# An antibody Fv against a DUF2887 protein, residue by residue

The target is a DUF2887 domain-containing protein from *Gongylonema pulchrum*, possibly a single domain of it: MEDLAEKIRKDTQSTTALTAQEKSALQKMEDIGKNSGLTVRQQVDQVKAIFNALSETEQQKIRDFLRSELPPRPSPPPQ

The starting antibody Fv is: VH: EVQLVESGGGLVQPGGSLRLSCAASGFHIGRNLMHWVRQAPGKGLEWVASIFPIKSGKSYADSVKGRFTISADTSKNTAYLQMNSLRAEDTAVYYCARGEFVLSIGLYFGLDYWGQGTLVTVSS VL: DIQMTQSPSSLSASVGDRVTITCRASQSIGYDLAWYQQKPGKAPKLLIYSASSLESGVPSRFSGSRSGTDFTLTISSLQPEDFATYYCQQDFDGLLTFGQGTKVEIK

Backbone model:
């Protein structure tokens, strides 16, 4: 969690792919995700409230950004 | 390479107990959302329970609340499902699955890796 | 609670056919929907996540789409290995709910 979350935080600050409003929303969502005082359910509910208030275009840009931040997946296991 | 291996299934009487294990390799369970999903013979998939092992976030399906307990031992990289007060309708193949989860965002990327399943039969 | 209604429950098709499977959510779930393929005796396999994103290693003949609360899995040209049961699954509320499944059989 630490390595991926830190990478996403740093790249959110520096990316040119998101507007200031999109970055602000994503940073708030990242802060909720780091709050160890919340249950997983509470984190999901609060993050989704922020995300669902964005336009569909803004949502898609954030999804695309986050997709690019994930490590490459390992090869699928045989059958 | 990511693997999930379930164990602990078997034949048990109604009212009995079993503990299922899900041994994970190729990733750390502490950084992932882990799930139990079951499938009764000839039936569809039914979610049972989930755990996010850091801070012990847990959730359960209504059908198992109060009877089943999900847990994790990060030092053994293993998730568990303690099943008490078993009923005939709990008869199923029990799968362990991993949810890739961007924690800070709460976005769901599906259940990307599944174990082979372990059969639990509750019958007198 | 969120219910996922999948249709049809079964269908028969020939190799090369275009196949469409639908899931309807009982309330808005945004894009928090996944599609899985399951063959007899095997664990499910993730095909589509976030309603329309193709999982790595899944053939491009599979696609997913959303219109409001209606979600669609499409196989553009059915192959022999695609005869299986397909499930949708939501995770909007953290209580993973599966549709009842759609069995795709050879005609």
């Amino acid at each position: 969690m630490e390595d991926l979350a830190e990478k996403i935080r740093k790249d959110t600050q520096s990316t040119t792919a998101l507007t200031a409003q999109e970055k602000s929303a994503l940073q708030k969502m990242e802060d909720i995700g780091k709050n160890s005082g919340l249950t997983v359910r509470q984190q999901v509910d609060q993050v989704k409230a922020i995300f669902n208030a964005l336009s569909e275009t803004e949502q898609q840009k954030i999804r695309d950004f986050l997709r690019s931040e994930l490590p490459p997946r390992p090869s699928p296991p045989p059958q | 390479e990511v693997q999930l291996v379930e164990s602990g299934g078997g034949l048990v009487q109604p009212g009995g107990s079993l503990r299922l294990s899900c041994a994970a390799s190729g990733f750390h369970i502490g950084r992932n959302l882990m799930h139990w999903v079951r499938q009764a013979p000839g039936k569809g998939l039914e979610w049972v329970a989930s755990i996010f092992p850091i801070k012990s976030g847990k959730s359960y399906a209504d059908s198992v609340k109060g009877r089943f307990t999900i847990s994790a031992d990060t030092s053994k990289n293993t998730a568990y499902l303690q099943m008490n007060s078993l009923r005939a309708e709990d008869t199923a193949v029990y799968y362990c699955a991993r949810g890739e989860f961007v924690l800070s965002i709460g976005l769901y990327f599906g259940l990307d890796y599944w174990g082979q399943g372990t059969l639990v039969t509750v019958s007198s | 609670d969120i219910q996922m209604t999948q249709s049809p429950s079964s269908l028969s098709a020939s190799v090369g056919d275009r196949v469409t499977i639908t899931c309807r959510a009982s309330q808005s779930i945004g894009y928090d929907l996944a599609w899985y393929q399951q063959k007899p005796g095997k664990a499910p396999k993730l095909l589509i996540y976030s309603a329309s994103s193709l999982e790595s290693g899944v053939p491009s003949r599979f696609s997913g789409s959303r219109s409001g609360t209606d979600f669609t899995l499409t196989i553009s040209s059915l192959q022999p290995e695609d005869f299986a049961t397909y499930y949708c699954q939501q995770d909007f509320d953290g209580l993973l709910t599966f549709g009842q499944g759609t069995k795709v059989e050879i005609k």

The site is mostly helical. Nonpolar target residues such as Met29, Val40, Val44, Phe51 and Leu66 lie among the basic Arg41, Lys48, Arg63 and Arg67, followed by a loop carrying Leu70, Arg73 and several prolines.

Antibody residues are marked HC (heavy chain) or LC (light chain) and numbered sequentially along each chain; unmarked residues belong to the target. All structures and binding effects are computed, not measured. Each mutant is built from and compared with the baseline, the best design so far.

## The light-chain loops and their heavy-chain partners

HC Gly57→Phe + LC Phe92→Asp + LC Asp93→Thr strengthens the modelled interaction and becomes the baseline. The starting antibody has no reliable placement on the target. Now HC Phe57 in CDR-H2 rests on Val40, while in CDR-L3, LC Asp92 forms a salt bridge with Arg41 and LC Thr93 lies against Arg41 and Val44. Both charge pairing and valine burial may contribute.

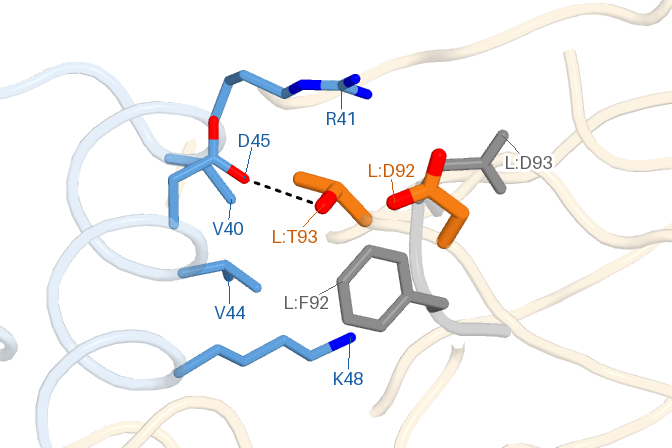
LC Asp93→Thr and LC Phe92→Asp near Arg41 and Val44, with the old binder overlaid on the new pose, old side chains gray, new ones orange and target residues blue. Dashes in these pictures mark polar contacts in a single prediction; a bond that most other predictions lack is treated as absent in the text.

LC Tyr31→Thr + LC Asp92→Ala is predicted to be deleterious and is dropped. In the baseline, LC Tyr31 in CDR-L1 hydrogen-bonds to Glu56 and leans on Arg63, and LC Asp92 pairs with Arg41. The mutant cannot be placed with confidence. Losing an acid beside a basic surface is a plausible cause, though the replacements are not separated.

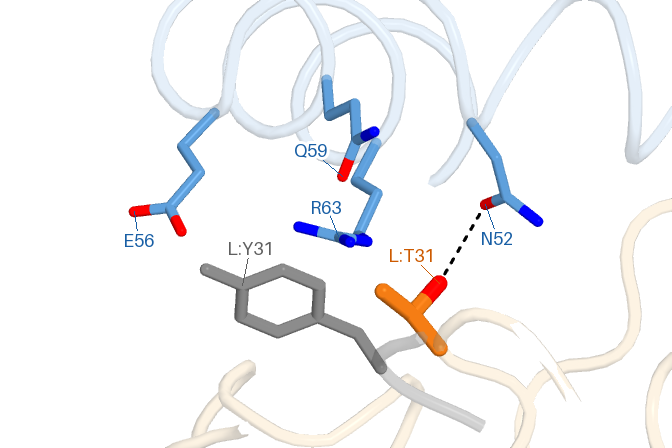
LC Tyr31→Thr with Glu56, Gln59 and Arg63.

With HC Ile105→Val + LC Tyr31→Gly, the predicted effect is neutral, so the baseline stays. HC Val105 in CDR-H3 keeps the isoleucine's contacts with Met29, Glu30 and Leu66 and adds Leu26. LC Gly31 gives up the Glu56 hydrogen bond, but salt bridges appear from HC Glu100 to Arg67 and from LC Asp32 to Arg63, perhaps compensating.

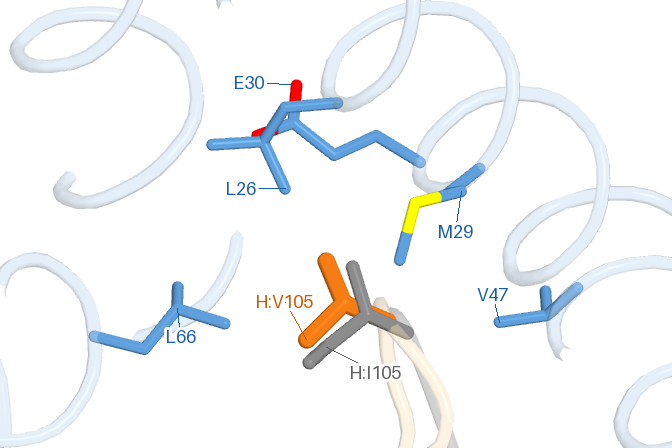
HC Ile105→Val among Leu26, Met29, Glu30 and Leu66.

## Around Lys48 and Arg73

The modelled interaction gets weaker with HC Tyr113→Arg + LC Asp32→Arg, which is discarded. HC Tyr113, at the end of CDR-H3, only grazes Arg73 through Pro76, whereas LC Asp32 forms a salt bridge with Lys48. No dependable arrangement emerges for the mutant, possibly because each arginine brings positive charge toward a basic target residue.

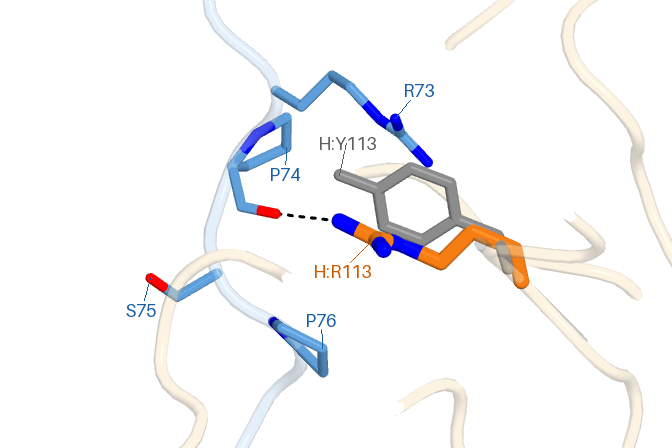
HC Tyr113→Arg beside Arg73, Pro74, Ser75 and Pro76.

HC Phe109→Ser + LC Thr93→Asp is predicted to destabilize the complex severely and is not kept. In the baseline, HC Phe109 covers Leu70 and its backbone hydrogen-bonds to Arg73, while LC Thr93 meets Arg41 and Val44. The mutant's position is uncertain, but serine would offer little nonpolar cover, and aspartate would be costly to bury against valine.

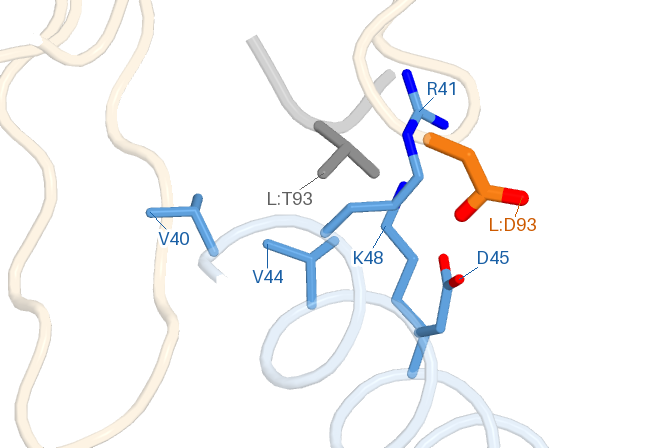
LC Thr93→Asp near Arg41, Val44, Asp45 and Lys48.

## The nonpolar helical surface

HC Leu107→Trp + LC Tyr31→His leaves predicted binding about the same, and the baseline stands. At this CDR-H3 position leucine touches Phe51, and tryptophan also reaches Arg63 and Leu66. LC His31 hydrogen-bonds to Arg63 instead of Glu56. However, HC Ile105 loses Met29 and Glu30, so the bulky ring may merely trade one patch of packing for another.

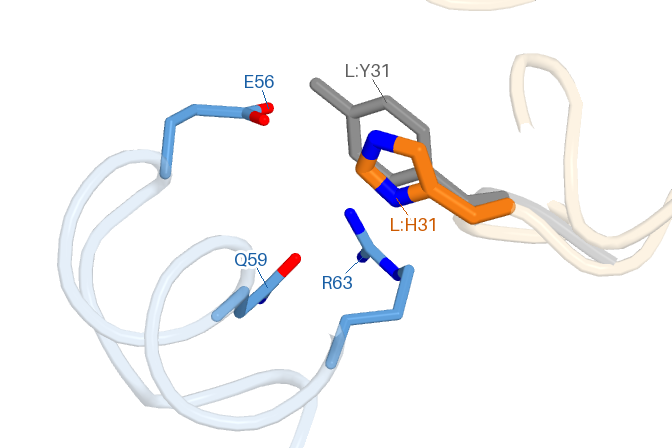
LC Tyr31→His with Glu56, Gln59 and Arg63.

HC Gly106→Phe + LC Tyr31→Gly is predicted to be beneficial, and both replacements carry forward. Where glycine hardly reaches the helix, HC Phe106 lies across Gln43, Val44 and Val47. LC Gly31 again forfeits the Glu56 bond, HC Glu100 gains Arg67, and HC Leu107 and HC Phe109 settle against Arg63. Burial of the new ring is an attractive explanation, although neither replacement is tested alone.

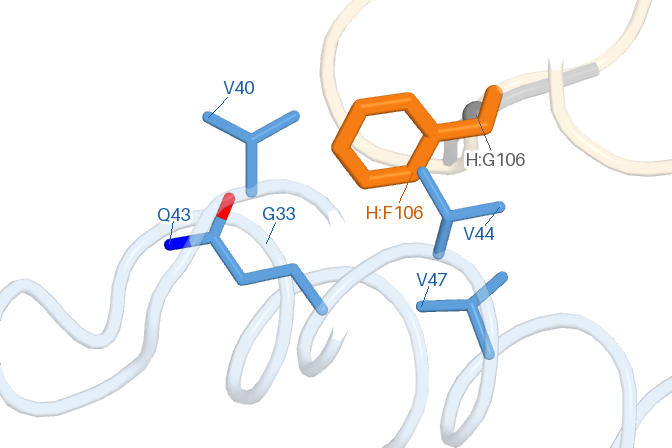
HC Gly106→Phe beside Val40, Gln43, Val44 and Val47.

HC Leu103→Glu + LC Gly94→Leu is predicted to stabilize the complex and becomes the baseline. Neither side chain at HC position 103 holds a steady target contact. LC Leu94 reaches Val44, which glycine does not. That nonpolar contact may outweigh the loss of the LC Thr93 hydrogen bond to Arg41 and of some packing on the target's prolines.

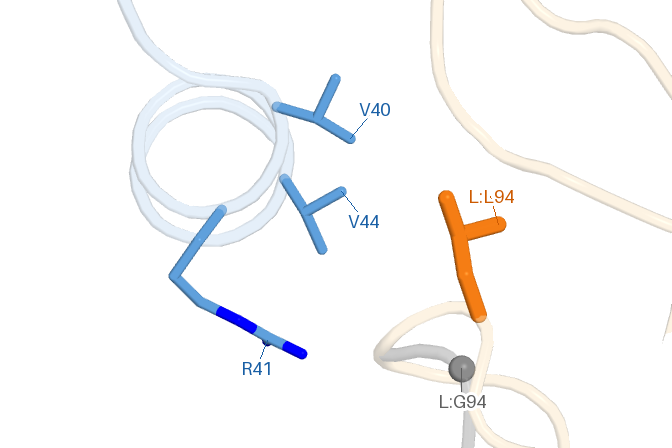
LC Gly94→Leu with Val40, Arg41 and Val44.

## The rim and its charged residues

Little changes in modelled strength with HC Phe57→Leu + LC Ser53→Pro, and neither is retained. HC Leu57 loses the ring's contact with Val40. In CDR-L2, LC Ser53 skims Gln60 and Asp64, and proline skims only Gln60. The aromatic contact with Val40 thus appears dispensable in this setting.

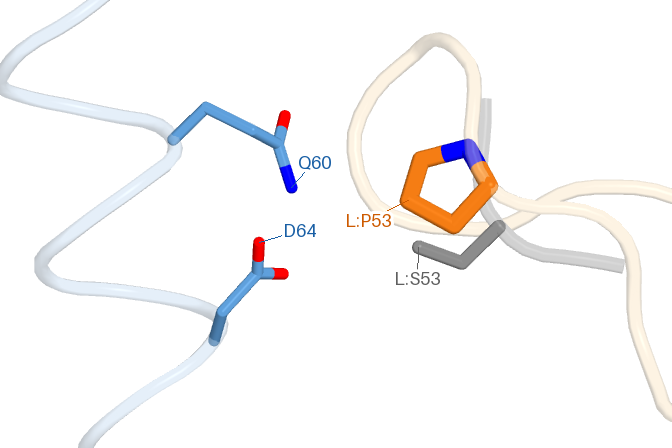
LC Ser53→Pro near Gln60 and Asp64.

HC Glu100→Asp + LC Ser52→Thr makes the modelled interaction stronger and is adopted. Either acid at HC position 100, near the start of CDR-H3, pairs with Arg67 and Arg73 and touches Leu70. Either residue at LC position 52 just brushes Gln60. The contacts do not explain the gain, though a shorter acid may lose less freedom on binding.

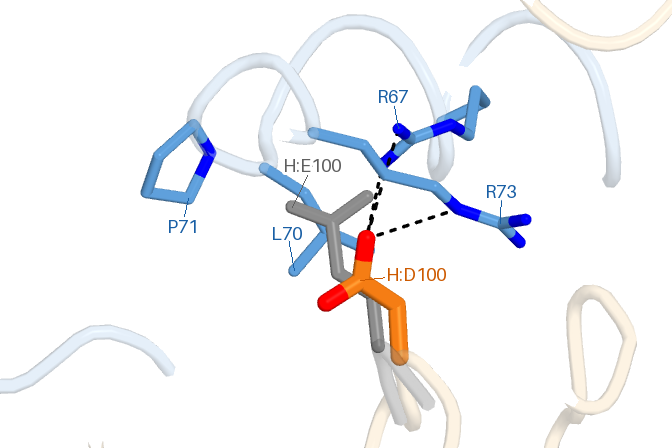
HC Glu100→Asp with Arg67, Leu70 and Arg73.

For HC Tyr113→Gly + LC Thr93→Trp the prediction is neutral, leaving the baseline in place. Removing the tyrosine costs its packing and hydrogen bond with Pro74, and HC Arg98 comes against that proline, close to the like-charged Arg73. LC Trp93 trades a backbone hydrogen bond to Arg41 for contact with Lys48 and Phe51, while LC Asp32 loses its Lys48 salt bridge. These changes seem to cancel.

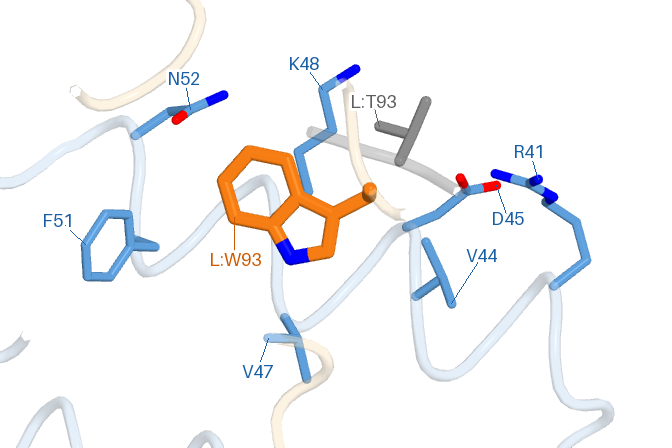
LC Thr93→Trp among Arg41, Val44, Lys48 and Phe51.

LC Asp92→Glu + LC Leu95→Glu has no clear effect on computed binding and is set aside. LC Glu92 keeps the hydrogen bond that aspartate now makes to Asn52 and adds a salt bridge to Lys48. LC Glu95 pairs with Arg41, which leucine scarcely meets. Exposed salt bridges often barely repay the cost of shedding water, and other contacts disappear, including that of HC Phe106 with Val47.

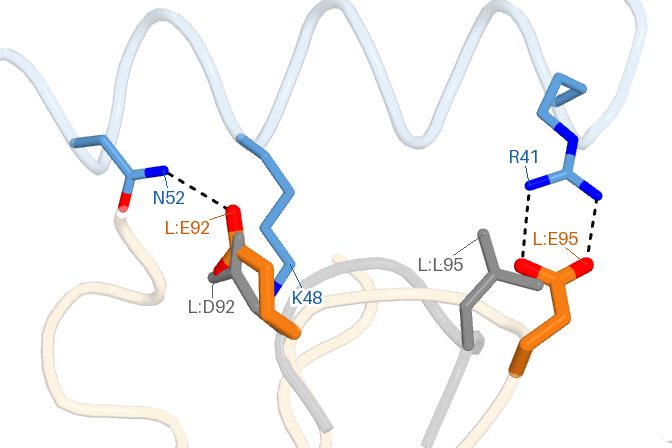
LC Asp92→Glu and LC Leu95→Glu with Arg41, Lys48 and Asn52.

## CDR-H3 around Leu66 and Arg67

HC Leu107→Gln + HC Gly110→Gln is predicted to be strongly deleterious and is rejected. HC Leu107 by now nestles against Phe51, Arg63 and Leu66, of which glutamine keeps only Leu66. HC Gln110 finds no steady partner where glycine grazes Arg73, and HC Phe109 loses Leu66 and Arg67. A polar amide in a nonpolar patch, a loop distorted by losing glycine, or both could be responsible.

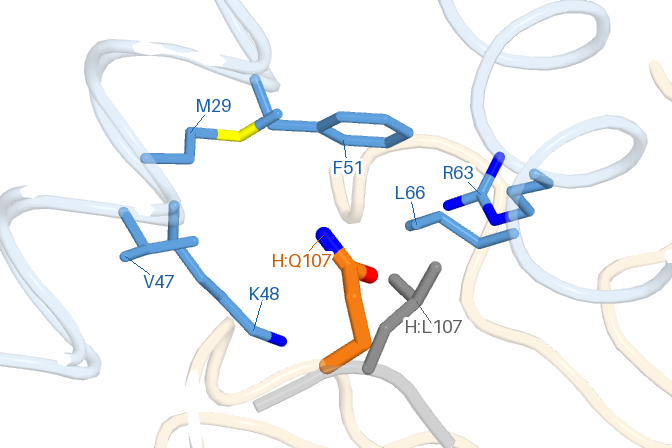
HC Leu107→Gln near Phe51, Arg63 and Leu66.

HC Asp100→Glu + LC Leu94→Ile weakens the modelled interaction, so the baseline holds. The salt bridges to Arg67 and Arg73 persist. LC Ile94 keeps Val44 and adds Arg41, but LC Thr93 loses its backbone hydrogen bond to that arginine. Aspartate at HC position 100 again belongs to the favored design, which suggests a preference without isolating it.

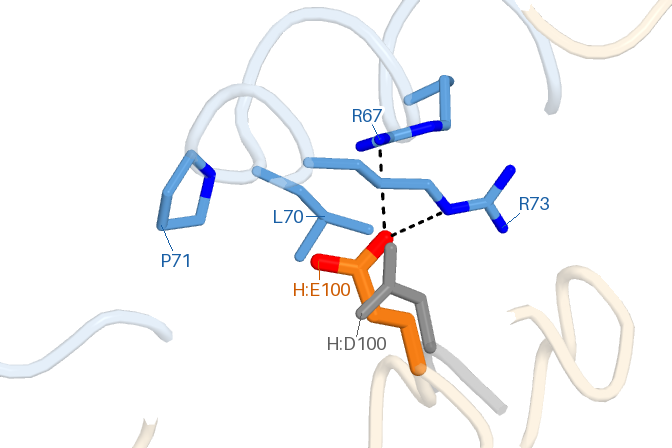
HC Asp100→Glu beside Arg67, Leu70 and Arg73.

HC Leu107→Ile is predicted to stabilize the complex and enters the baseline. The gain belongs to this lone replacement, yet the contacts do not account for it. Isoleucine retains Leu66 but loses Phe51 and Arg63, and the LC Asp32 salt bridge to Lys48 lapses. Its β-branched side chain may favor a loop shape that suits the site.

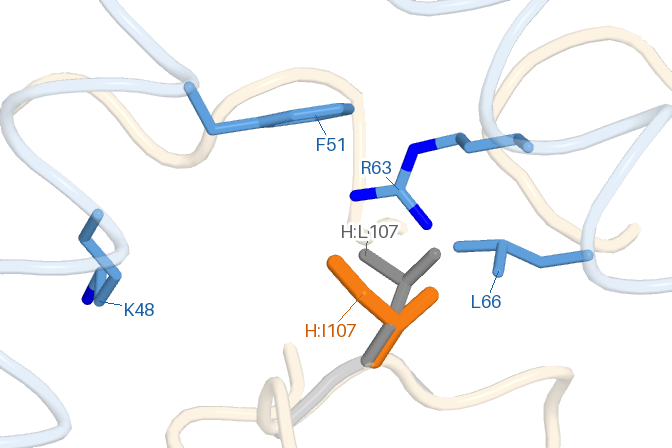
HC Leu107→Ile with Lys48, Phe51, Arg63 and Leu66.

With HC Ile105→Thr + HC Tyr108→Thr, the modelled interaction gets stronger, and both are kept. HC Thr105 still meets Met29 and Leu66, while contact with Glu30 passes to HC Ser104. The backbone of HC Thr108 hydrogen-bonds to Arg63, which tyrosine only brushes, and HC Val102 gains Leu66. The loop may seat better overall, despite losing some packing on Val47 and Leu70.

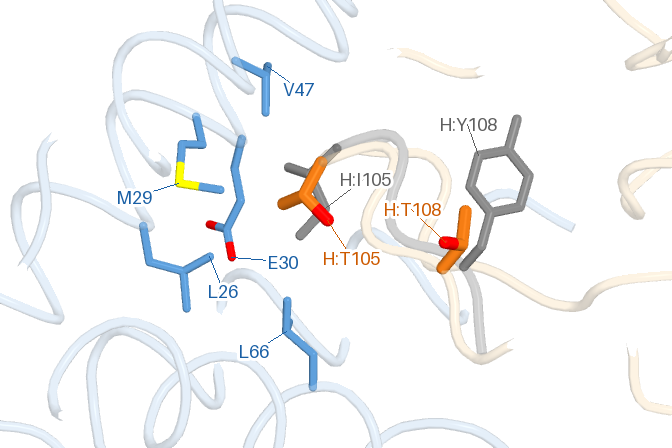
HC Ile105→Thr and HC Tyr108→Thr, shown with Met29, Glu30 and Leu66.

## The whole interface

This last mutant is the best design, with a confidently modelled interface and predicted binding far stronger than at the start. It carries HC Phe57, HC Asp100, HC Glu103, HC Thr105, HC Phe106, HC Ile107 and HC Thr108, together with LC Gly31, LC Thr52, LC Asp92, LC Thr93 and LC Leu94.

Its sequence is: VH: EVQLVESGGGLVQPGGSLRLSCAASGFHIGRNLMHWVRQAPGKGLEWVASIFPIKSFKSYADSVKGRFTISADTSKNTAYLQMNSLRAEDTAVYYCARGDFVESTFITFGLDYWGQGTLVTVSS VL: DIQMTQSPSSLSASVGDRVTITCRASQSIGGDLAWYQQKPGKAPKLLIYSATSLESGVPSRFSGSRSGTDFTLTISSLQPEDFATYYCQQDDTLLLTFGQGTKVEIK

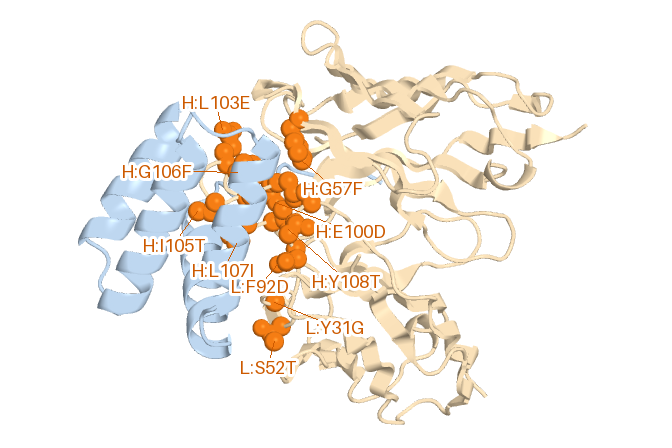
The final complex, with the target pale blue, the binder pale orange and side chains that differ from the start as orange spheres.

The predictions favor a largely nonpolar CDR-H3 core: a ring at HC position 106 over Val40 and Val44, isoleucine at HC position 107, and HC Phe109 against Leu66 and Leu70. In the final model, HC Ile107 reaches Met29, Phe51 and Arg63 as well as Leu66. HC position 105 accepts several β-branched residues, and LC Leu94 adds cover on Val44.

Around this core, the favored designs meet basic residues with acids: HC Asp100 faces Arg67 and Arg73, HC Asp112 and LC Glu55 also pair with Arg73, and LC Asp32 faces Lys48 and Arg63. Either acid serves at LC position 92, and LC position 31 needs no large side chain.

Extra salt bridges or bigger rings do not automatically improve predicted binding. Judging from paired replacements, the predictions disfavor polar side chains at HC positions 107 and 109, arginines facing the basic rim, loss of the acid at LC position 92, and aspartate at LC position 93.